# Shaping a minibinder for a bacterial phosphatase-like domain

The target is a bacterial protein, the beta-lactamase hydrolase-like protein phosphatase-like domain-containing protein.

Target sequence: MQINTLSDDYSVSPQIEVSDVPSIMQAGFKSVICNRPDQENPEPRQIEAIKAAVEAAGMEFAENVFDPSSFGPDKIERQAELLAQLPSPVFAYCASGNRCSIVWAFAQAGRIATDTILDATTQAGYQLAHLRPQLEMLALNRAED

Starting minibinder: MSELERLIERIRKWIEFVMLLGNPREVREFLEILRRWERRLGPVGEGVEDTEESVRDYREYLEDIKRWFYRVH

Predicted complex (target, then binder):
């Protein structure tokens, strides 16, 4: 099991197994987010199985699933809402952790400095530097609110 | 909306996503996939008759995109 930390409150991971869940709880996470659609997984890795294990370990579970064809502002907004509402620290997973990192970066735009976002994702092993213009644009739009 | 139309729309959304959010290497690899399918089927959604063969071809196209994407992500 791989844990790639982006902040004190948020870490991302490749796909997990049910058997990884006790280790996630023991690492101190209070909540788990699934960003991966079930269509990408065989049944033992699907949301029903993982959610049951997460809740049995005493953690909160939420889903905000997407693939490239369904990614958009609504998924970004829901991820931001979950990060604000779920018990911290939060553990998110998808196939490689890359989608979890992208949606986090977009949810954080304007809330923390763009350099801070990109330093965190690079240090965690995700190549998101090319997203700087989009992150800066979203930060400017949110500042006008 | 027909199955063919839904498949075409899904492929267009994948194209939009990769072109906007993909890193340069991902964009190059994706463009090679698009080029191979364009040689076989023509531009996405242009001049396509709604037949079982067209639906099968577009399903295969979408699956090829997905296999590439999940291999690299």
């Amino acid at each position: 099991m791989q844990i790639n930390t982006l902040s004190d409150d948020y870490s991302v991971s490749p796909q997990i197994e049910v058997s990884d869940v006790p280790s996630i709880m023991q690492a101190g996470f209070k909540s788990v987010i699934c960003n991966r659609p079930d269509q990408e997984n065989p049944e033992p890795r699907q949301i029903e199985a993982i959610k049951a294990a997460v809740e049995a370990a005493g953690m909160e579970f939420a889903e905000n699933v997407f693939d490239p064809s369904s990614f958009g502002p609504d998924k970004i907004e829901r991820q931001a809402e979950l990060l604000a509402q779920l018990p911290s620290p939060v553990f998110a997973y998808c196939a490689s952790g890359n989608r979890c990192s992208i949606v986090w970066a977009f949810a954080q735009a304007g809330r923390i400095a763009t350099d801070t976002i990109l330093d965190a994702t690079t240090q965690a092993g995700y190549q998101l530097a090319h997203l700087r213009p989009q992150l800066e644009m979203l930060a400017l739009n949110r500042a006008e609110d | 909306m027909s199955e063919l139309e839904r498949l075409i729309e899904r492929i267009r959304k994948w194209i939009e996503f990769v072109m906007l959010l993909g890193n340069p290497r991902e964009v190059r690899e994706f463009l090679e996939i698009l080029r191979r399918w364009e040689r076989r089927l023509g531009p996405v959604g242009e001049g396509v008759e709604d037949t079982e063969e067209s639906v099968r071809d577009y399903r295969e196209y979408l699956e090829d995109i997905k296999r590439w994407f999940y291999r690299v992500h």

All structures and shifts in binding described here are computed predictions, and none has been confirmed by measurement.

## The binder's tail and the end of helix 1

The first step pairs Tyr70Arg in the binder's helix 3 with His73Tyr at its C-terminus, and the result is predicted to bind far better. Arg70 still rests against target Glu40, without the old hydrogen bond. Tyr73 keeps histidine's contacts with target Ser96 and Asn98, adds backbone hydrogen bonding to Arg99, and lies against Arg99 and Ile102. Binder Trp14, Glu26 and Val72 gain hydrogen bonds too. The larger ring may seat the tail better, though neither change is tested alone. Both carry forward.

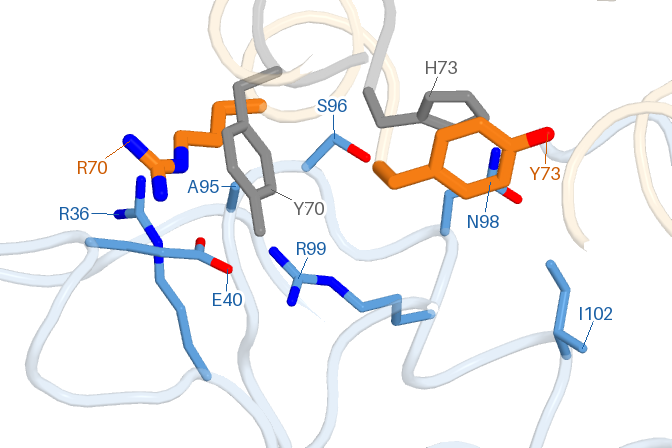
His73Tyr and Tyr70Arg, with old side chains gray, new ones orange, and target residues including Glu40, Ser96, Arg99 and Ile102 blue. Dashes in these pictures mark polar contacts in a single prediction; the text goes by what most predictions agree on, which may be fewer bonds.

Val72Ser/Tyr73Leu, also in the tail, is predicted to be strongly deleterious. In the best design so far, the backbone here hydrogen-bonds to target Ser96, Asn98 and Arg99. The variant cannot be placed reliably on the target, so its contacts are unknown, but the old side chains may help hold that backbone in position.

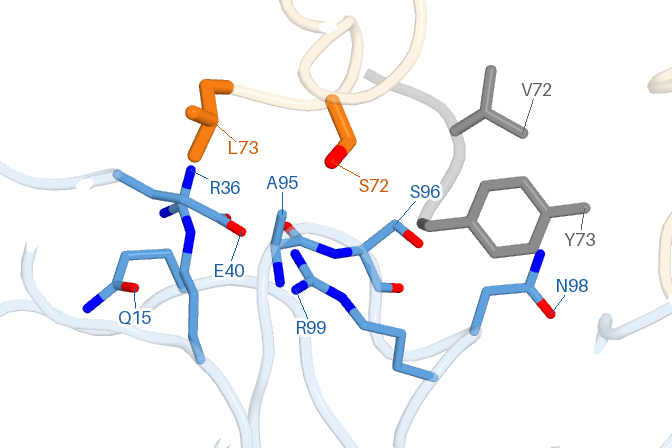
Val72Ser/Tyr73Leu laid onto the earlier design's pose, near target Ser96, Asn98 and Arg99.

Where helix 1 turns into a loop, Leu21Ser/Gly22Pro makes binding much less likely, by the model. Leu21 nestles against target Phe71 and Phe106, whereas the small, polar serine only grazes the surface. Pro22 touches target His130 but loses glycine's backbone hydrogen bond to it, and binder Leu20 and Asn23 lose backbone bonds too. Either lost hydrophobic contact or a distorted turn could be responsible.

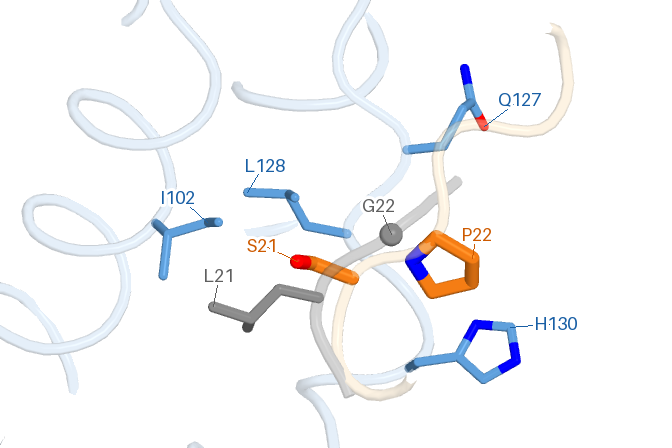
Leu21Ser/Gly22Pro, with the old binder laid onto the new pose, near target Ile102, Gln127, Leu128 and His130.

In the same loop, Gly22Asp/Asn23His is predicted to bind far worse. Both original residues offer their backbone to target His130, and the variant has no dependable bound structure. Glycine adopts backbone angles that other residues find costly, which may be what this turn requires.

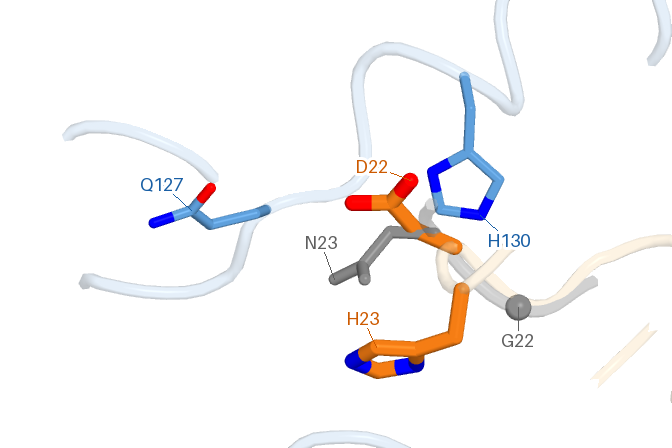
Gly22Asp/Asn23His beside target Gln127 and His130.

## Helix 3 and the flanking contacts

Phe69Ile/Arg70Glu, in helix 3, is much less likely to bind, by the model. Phe69 spans target Pro68 and Arg99, while isoleucine reaches only Pro68, and binder Tyr73 also stops leaning on Arg99. Glu70 brings a negative charge close to target Glu40. Reduced packing and charge repulsion are both plausible costs.

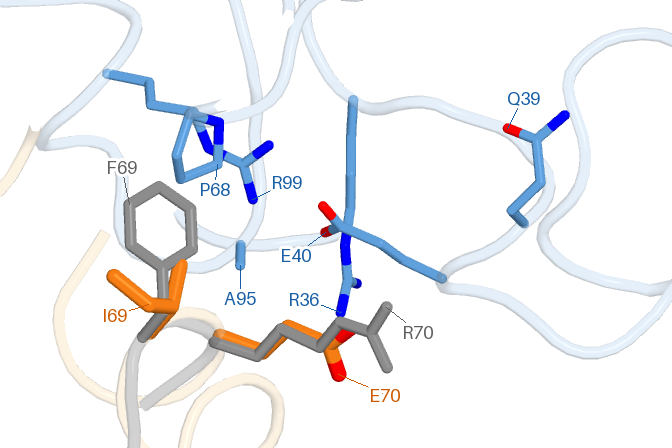
Phe69Ile/Arg70Glu with target Arg36, Glu40, Pro68 and Arg99.

Combining Lys13Arg in helix 1 with Asn23Asp in the following loop is predicted to be deleterious. Arg13 meets target Pro68 and Ser69 more fully than lysine does and bonds to the Ser69 backbone. Asp23, however, trades target His130 for Gln127, and the hydrogen bonds from binder Leu20 to target Gln134 and binder Glu26 to target Asn98 disappear. The new contacts apparently do not repay these losses.

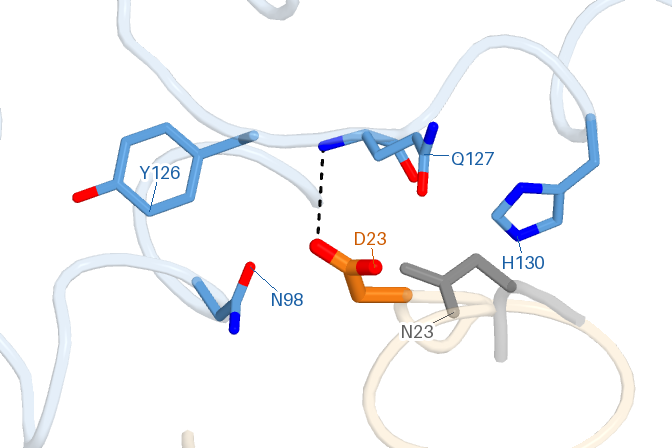
Asn23Asp near target Asn98, Tyr126, Gln127 and His130.

With Val72Ser/Tyr73Ser, the design is predicted to bind far worse. No trustworthy pose emerges to show what becomes of the tail's hydrogen bonds. Serine is probably too small to replace the tyrosine ring against target Asn98, Arg99 and Ile102.

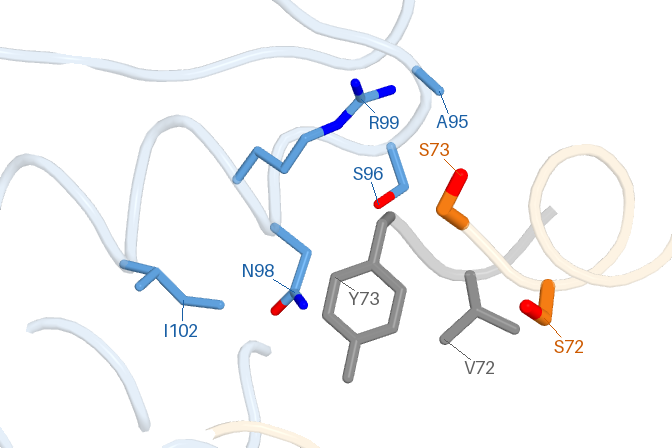
Val72Ser/Tyr73Ser beside target Ser96, Asn98, Arg99 and Ile102.

The next step, Phe69Asn/Arg70Leu, is predicted to be highly deleterious. Asn69 hydrogen-bonds to target Glu40 but gives up the ring's contacts with Pro68 and Arg99, while Leu70 stays against Glu40. Binder Tyr73 also loses its backbone-to-backbone bond with target Arg99. A polar contact seems a poor exchange for aromatic packing here.

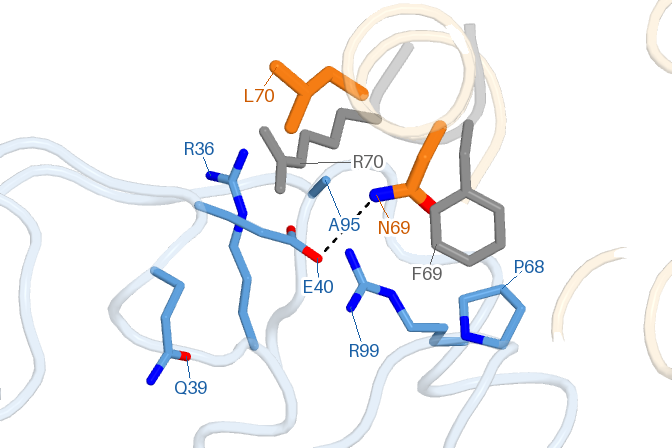
Phe69Asn/Arg70Leu with target Glu40, Pro68 and Arg99.

Leu21Phe/Arg70Glu is predicted to be about neutral, so the best design so far stays as it is. Phe21 retains leucine's contacts and extends to target Leu131 and Gln134. Glu70 again sits near the like-charged target Glu40, but now forms a salt bridge with target Arg36. Gains and costs may cancel, or both changes may matter little.

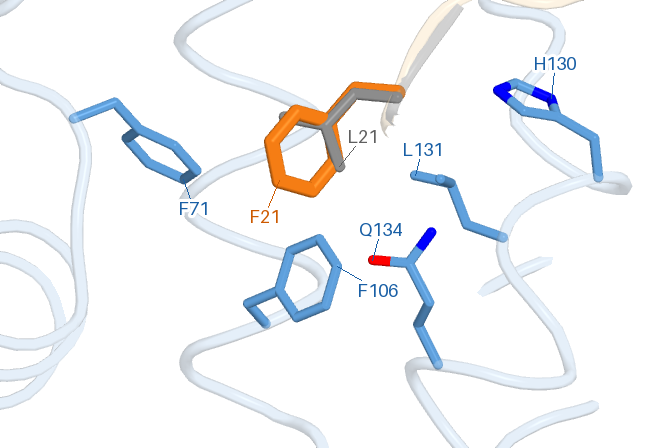
Leu21Phe among target Phe71, Phe106, His130, Leu131 and Gln134.

## The face of helix 1, helix 2 and the tail

Leu20Ala/Glu26Met alters helices 1 and 2 and leaves the design far less likely to bind, by the model. Leu20 lies against target Gln134 and bonds to it through its backbone, while Glu26 hydrogen-bonds to target Asn98. Alanine offers less surface and methionine lacks the carboxylate, but the variant's placement is too uncertain to say which matters.

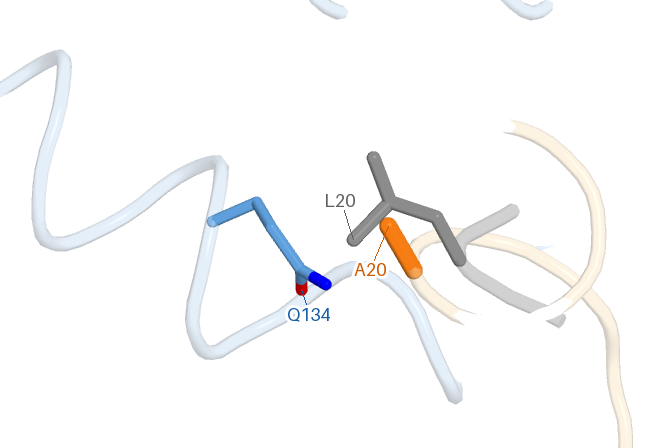
Leu20Ala next to target Gln134.

At the tail, Val72His/Tyr73Leu is predicted to bind much worse. The model finds no convincing arrangement to replace the one along target Ser96, Asn98 and Arg99. Leu73 has now fared poorly beside both serine and histidine, suggesting that hydrophobicity alone cannot replace tyrosine, although Val72 is lost each time too.

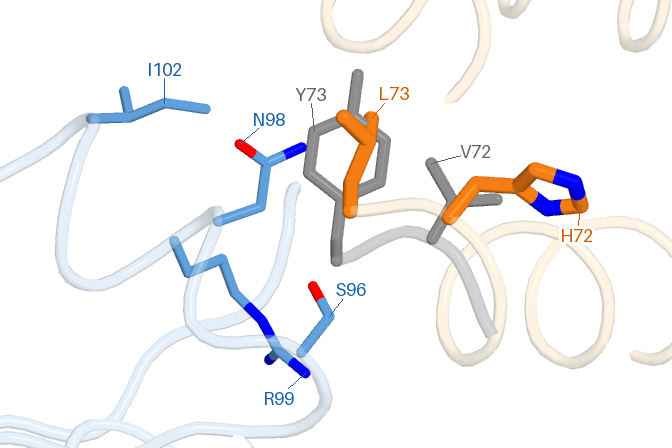
Val72His/Tyr73Leu near target Ser96, Asn98, Arg99 and Ile102.

For Phe17His/Arg70Leu, in helices 1 and 3, the predicted effect is strongly deleterious. Phe17 covers target Pro68 and Phe71, and Arg70 meets target Glu40; the variant's own contacts cannot be assigned with confidence. Histidine's smaller, more polar ring may be a poor match for the nonpolar patch under Phe17.

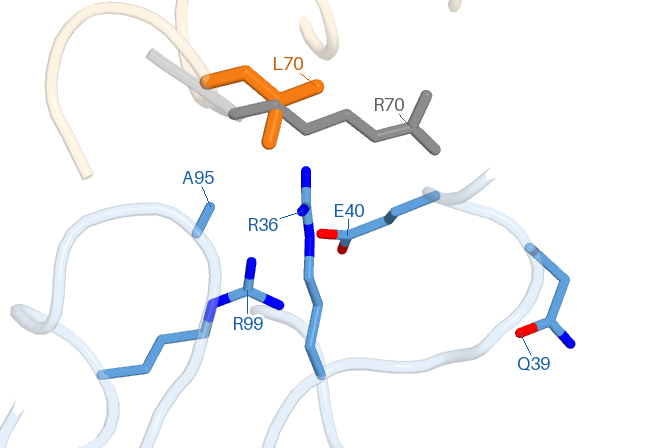
Arg70Leu near target Arg36, Gln39 and Glu40.

Lys13Asn/Gly22Thr makes binding far less likely, by the model. Position 13 only brushes the target before and after. Thr22 loses glycine's backbone bond to target His130, and binder Leu20 and Glu26 lose their bonds to target Gln134 and Asn98. This pattern points toward the turn, where a branched side chain may not fit.

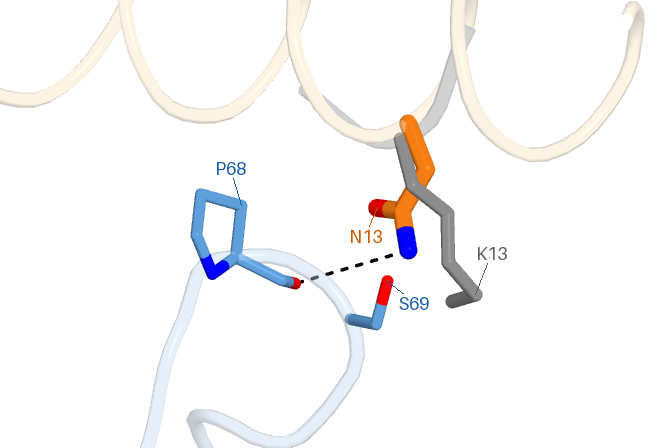
Lys13Asn beside target Pro68 and Ser69.

Within helix 1, Phe17Tyr/Leu20Met is predicted to bind much worse. Tyr17 still covers target Pro68 and Phe71, and Met20 keeps the backbone bond to target Gln134 but no longer packs against it. Burying a hydroxyl might be costly, but these small contact differences do not explain so large a drop.

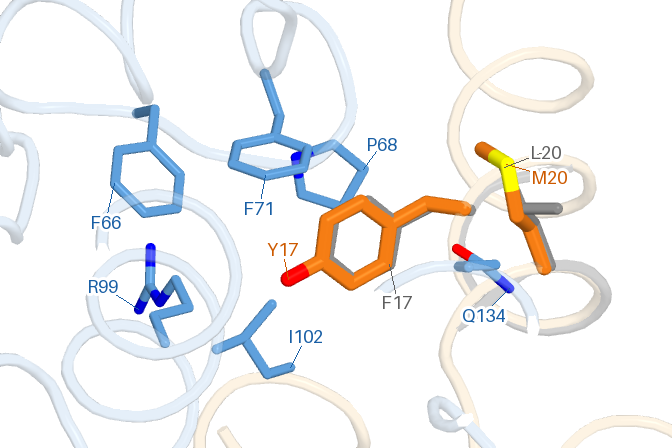
Phe17Tyr/Leu20Met with target Phe66, Pro68, Phe71 and Gln134.

Nearer the start of helix 1, Arg10Met/Trp14Tyr is predicted to be beneficial. Met10 settles against target Ser69, which arginine hardly reaches. Tyr14 keeps target Pro68 but gives up tryptophan's contact with Asp67 and hydrogen bond to Ser69. A smaller ring and an uncharged neighbor may fit this target loop more comfortably, though the contacts alone do not show why. Both changes join the best design so far.

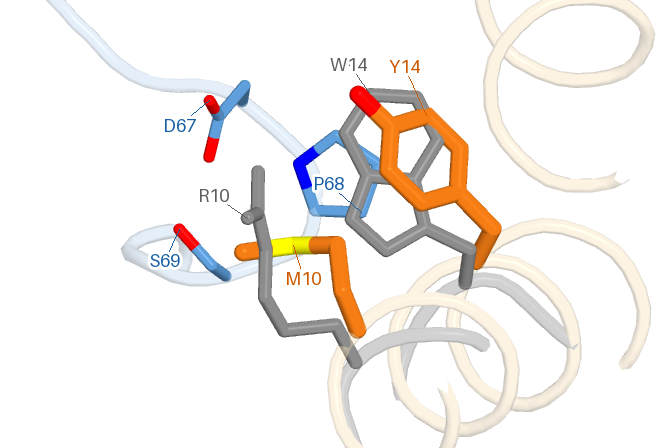
Arg10Met/Trp14Tyr against target Asp67, Pro68 and Ser69.

## The rings around target Pro68

On this new background, Leu21Phe/Phe69Leu is predicted to bind far worse. Phe21 keeps target Phe71 and Phe106 and adds Leu131. Leu69 holds target Pro68 but loses Arg99, and binder Asn23 loses a bond to the backbone of target Gln127. Since Phe21 appeared earlier in a neutral pair, the missing ring at 69 is the likelier cause.

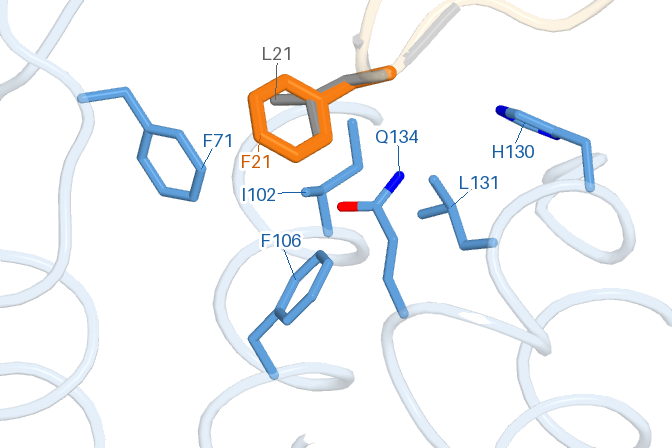
Leu21Phe among target Phe71, Phe106, His130 and Leu131.

By the model, Phe17His/Arg70Lys is much less likely to bind. His17 still touches target Pro68 and Phe71, and Lys70 still meets target Glu40, so the contacts leave the result unexplained. Because lysine preserves the positive charge, suspicion falls on the added polarity at 17.

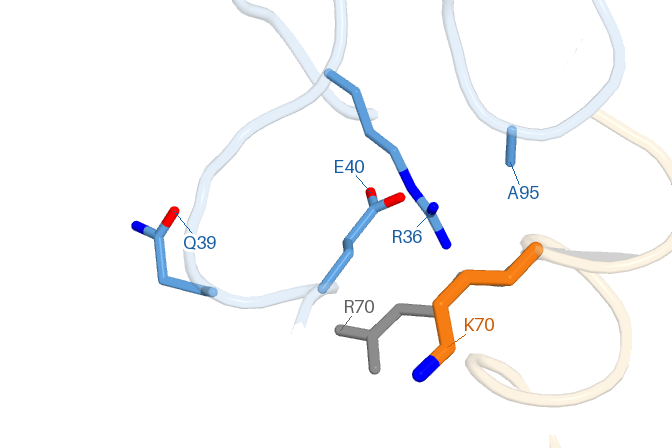
Arg70Lys near target Arg36, Gln39, Glu40 and Ala95.

Tyr14Trp/Tyr73Thr restores the starting residue at 14 and shrinks the terminal side chain, a combination predicted to be strongly deleterious. Tyr14 rests on target Pro68 and Tyr73 on target Asn98 and Ile102, but the variant yields no reliable pose. Trp14 was compatible with earlier bound structures, so losing Tyr73 probably matters more.

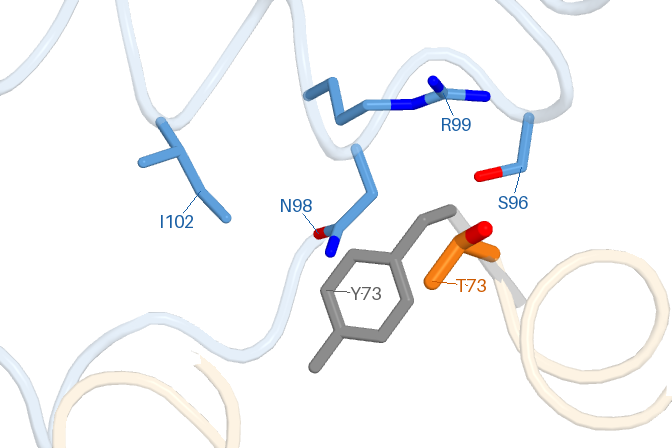
Tyr73Thr beside target Ser96, Asn98, Arg99 and Ile102.

## The whole interface

The best design overall carries Arg10Met/Trp14Tyr/Tyr70Arg/His73Tyr. Its interface is modelled with confidence, and it is predicted to bind far better than the starting design.

Final sequence: MSELERLIEMIRKYIEFVMLLGNPREVREFLEILRRWERRLGPVGEGVEDTEESVRDYREYLEDIKRWFRRVY

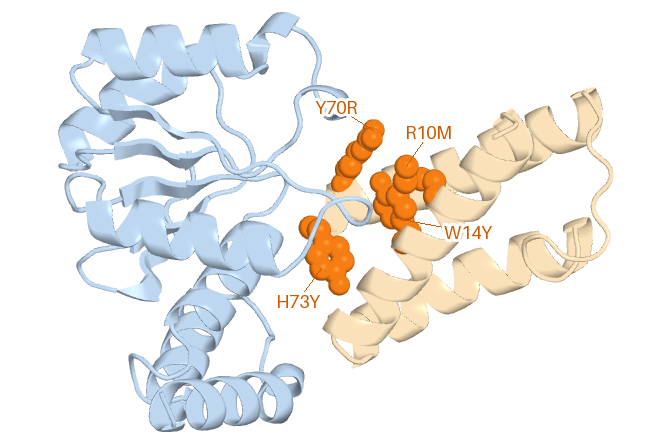
The whole final complex, with the target pale blue, the binder pale orange, and side chains that differ from the start as orange spheres.

Because changes came in pairs, preferences at single positions are inferences. The predictions favor a hydrophobic center, with binder Phe17 on target Pro68 and Phe71, a large nonpolar residue at binder position 21 against target Phe71 and Phe106, and binder Phe69 spanning target Pro68 and Arg99. Beside it, they prefer the binder pair Met10 and Tyr14 at target Ser69 and Pro68.

They also favor backbone hydrogen bonds on either side. Binder Leu20 through Asn23, with glycine at 22, engage target His130 and Gln134. Binder Val72 and an aromatic Tyr73 lie along target Ser96, Asn98 and Arg99, with binder Glu26 also bonding to Asn98. Arginine is retained at binder position 70, near target Glu40, though its charge does not appear essential.

The predictions argue against polar rings at 17, non-aromatic residues at 69 or 73, and changes to the turn at 22 and 23, even when the replacement makes a new contact of its own.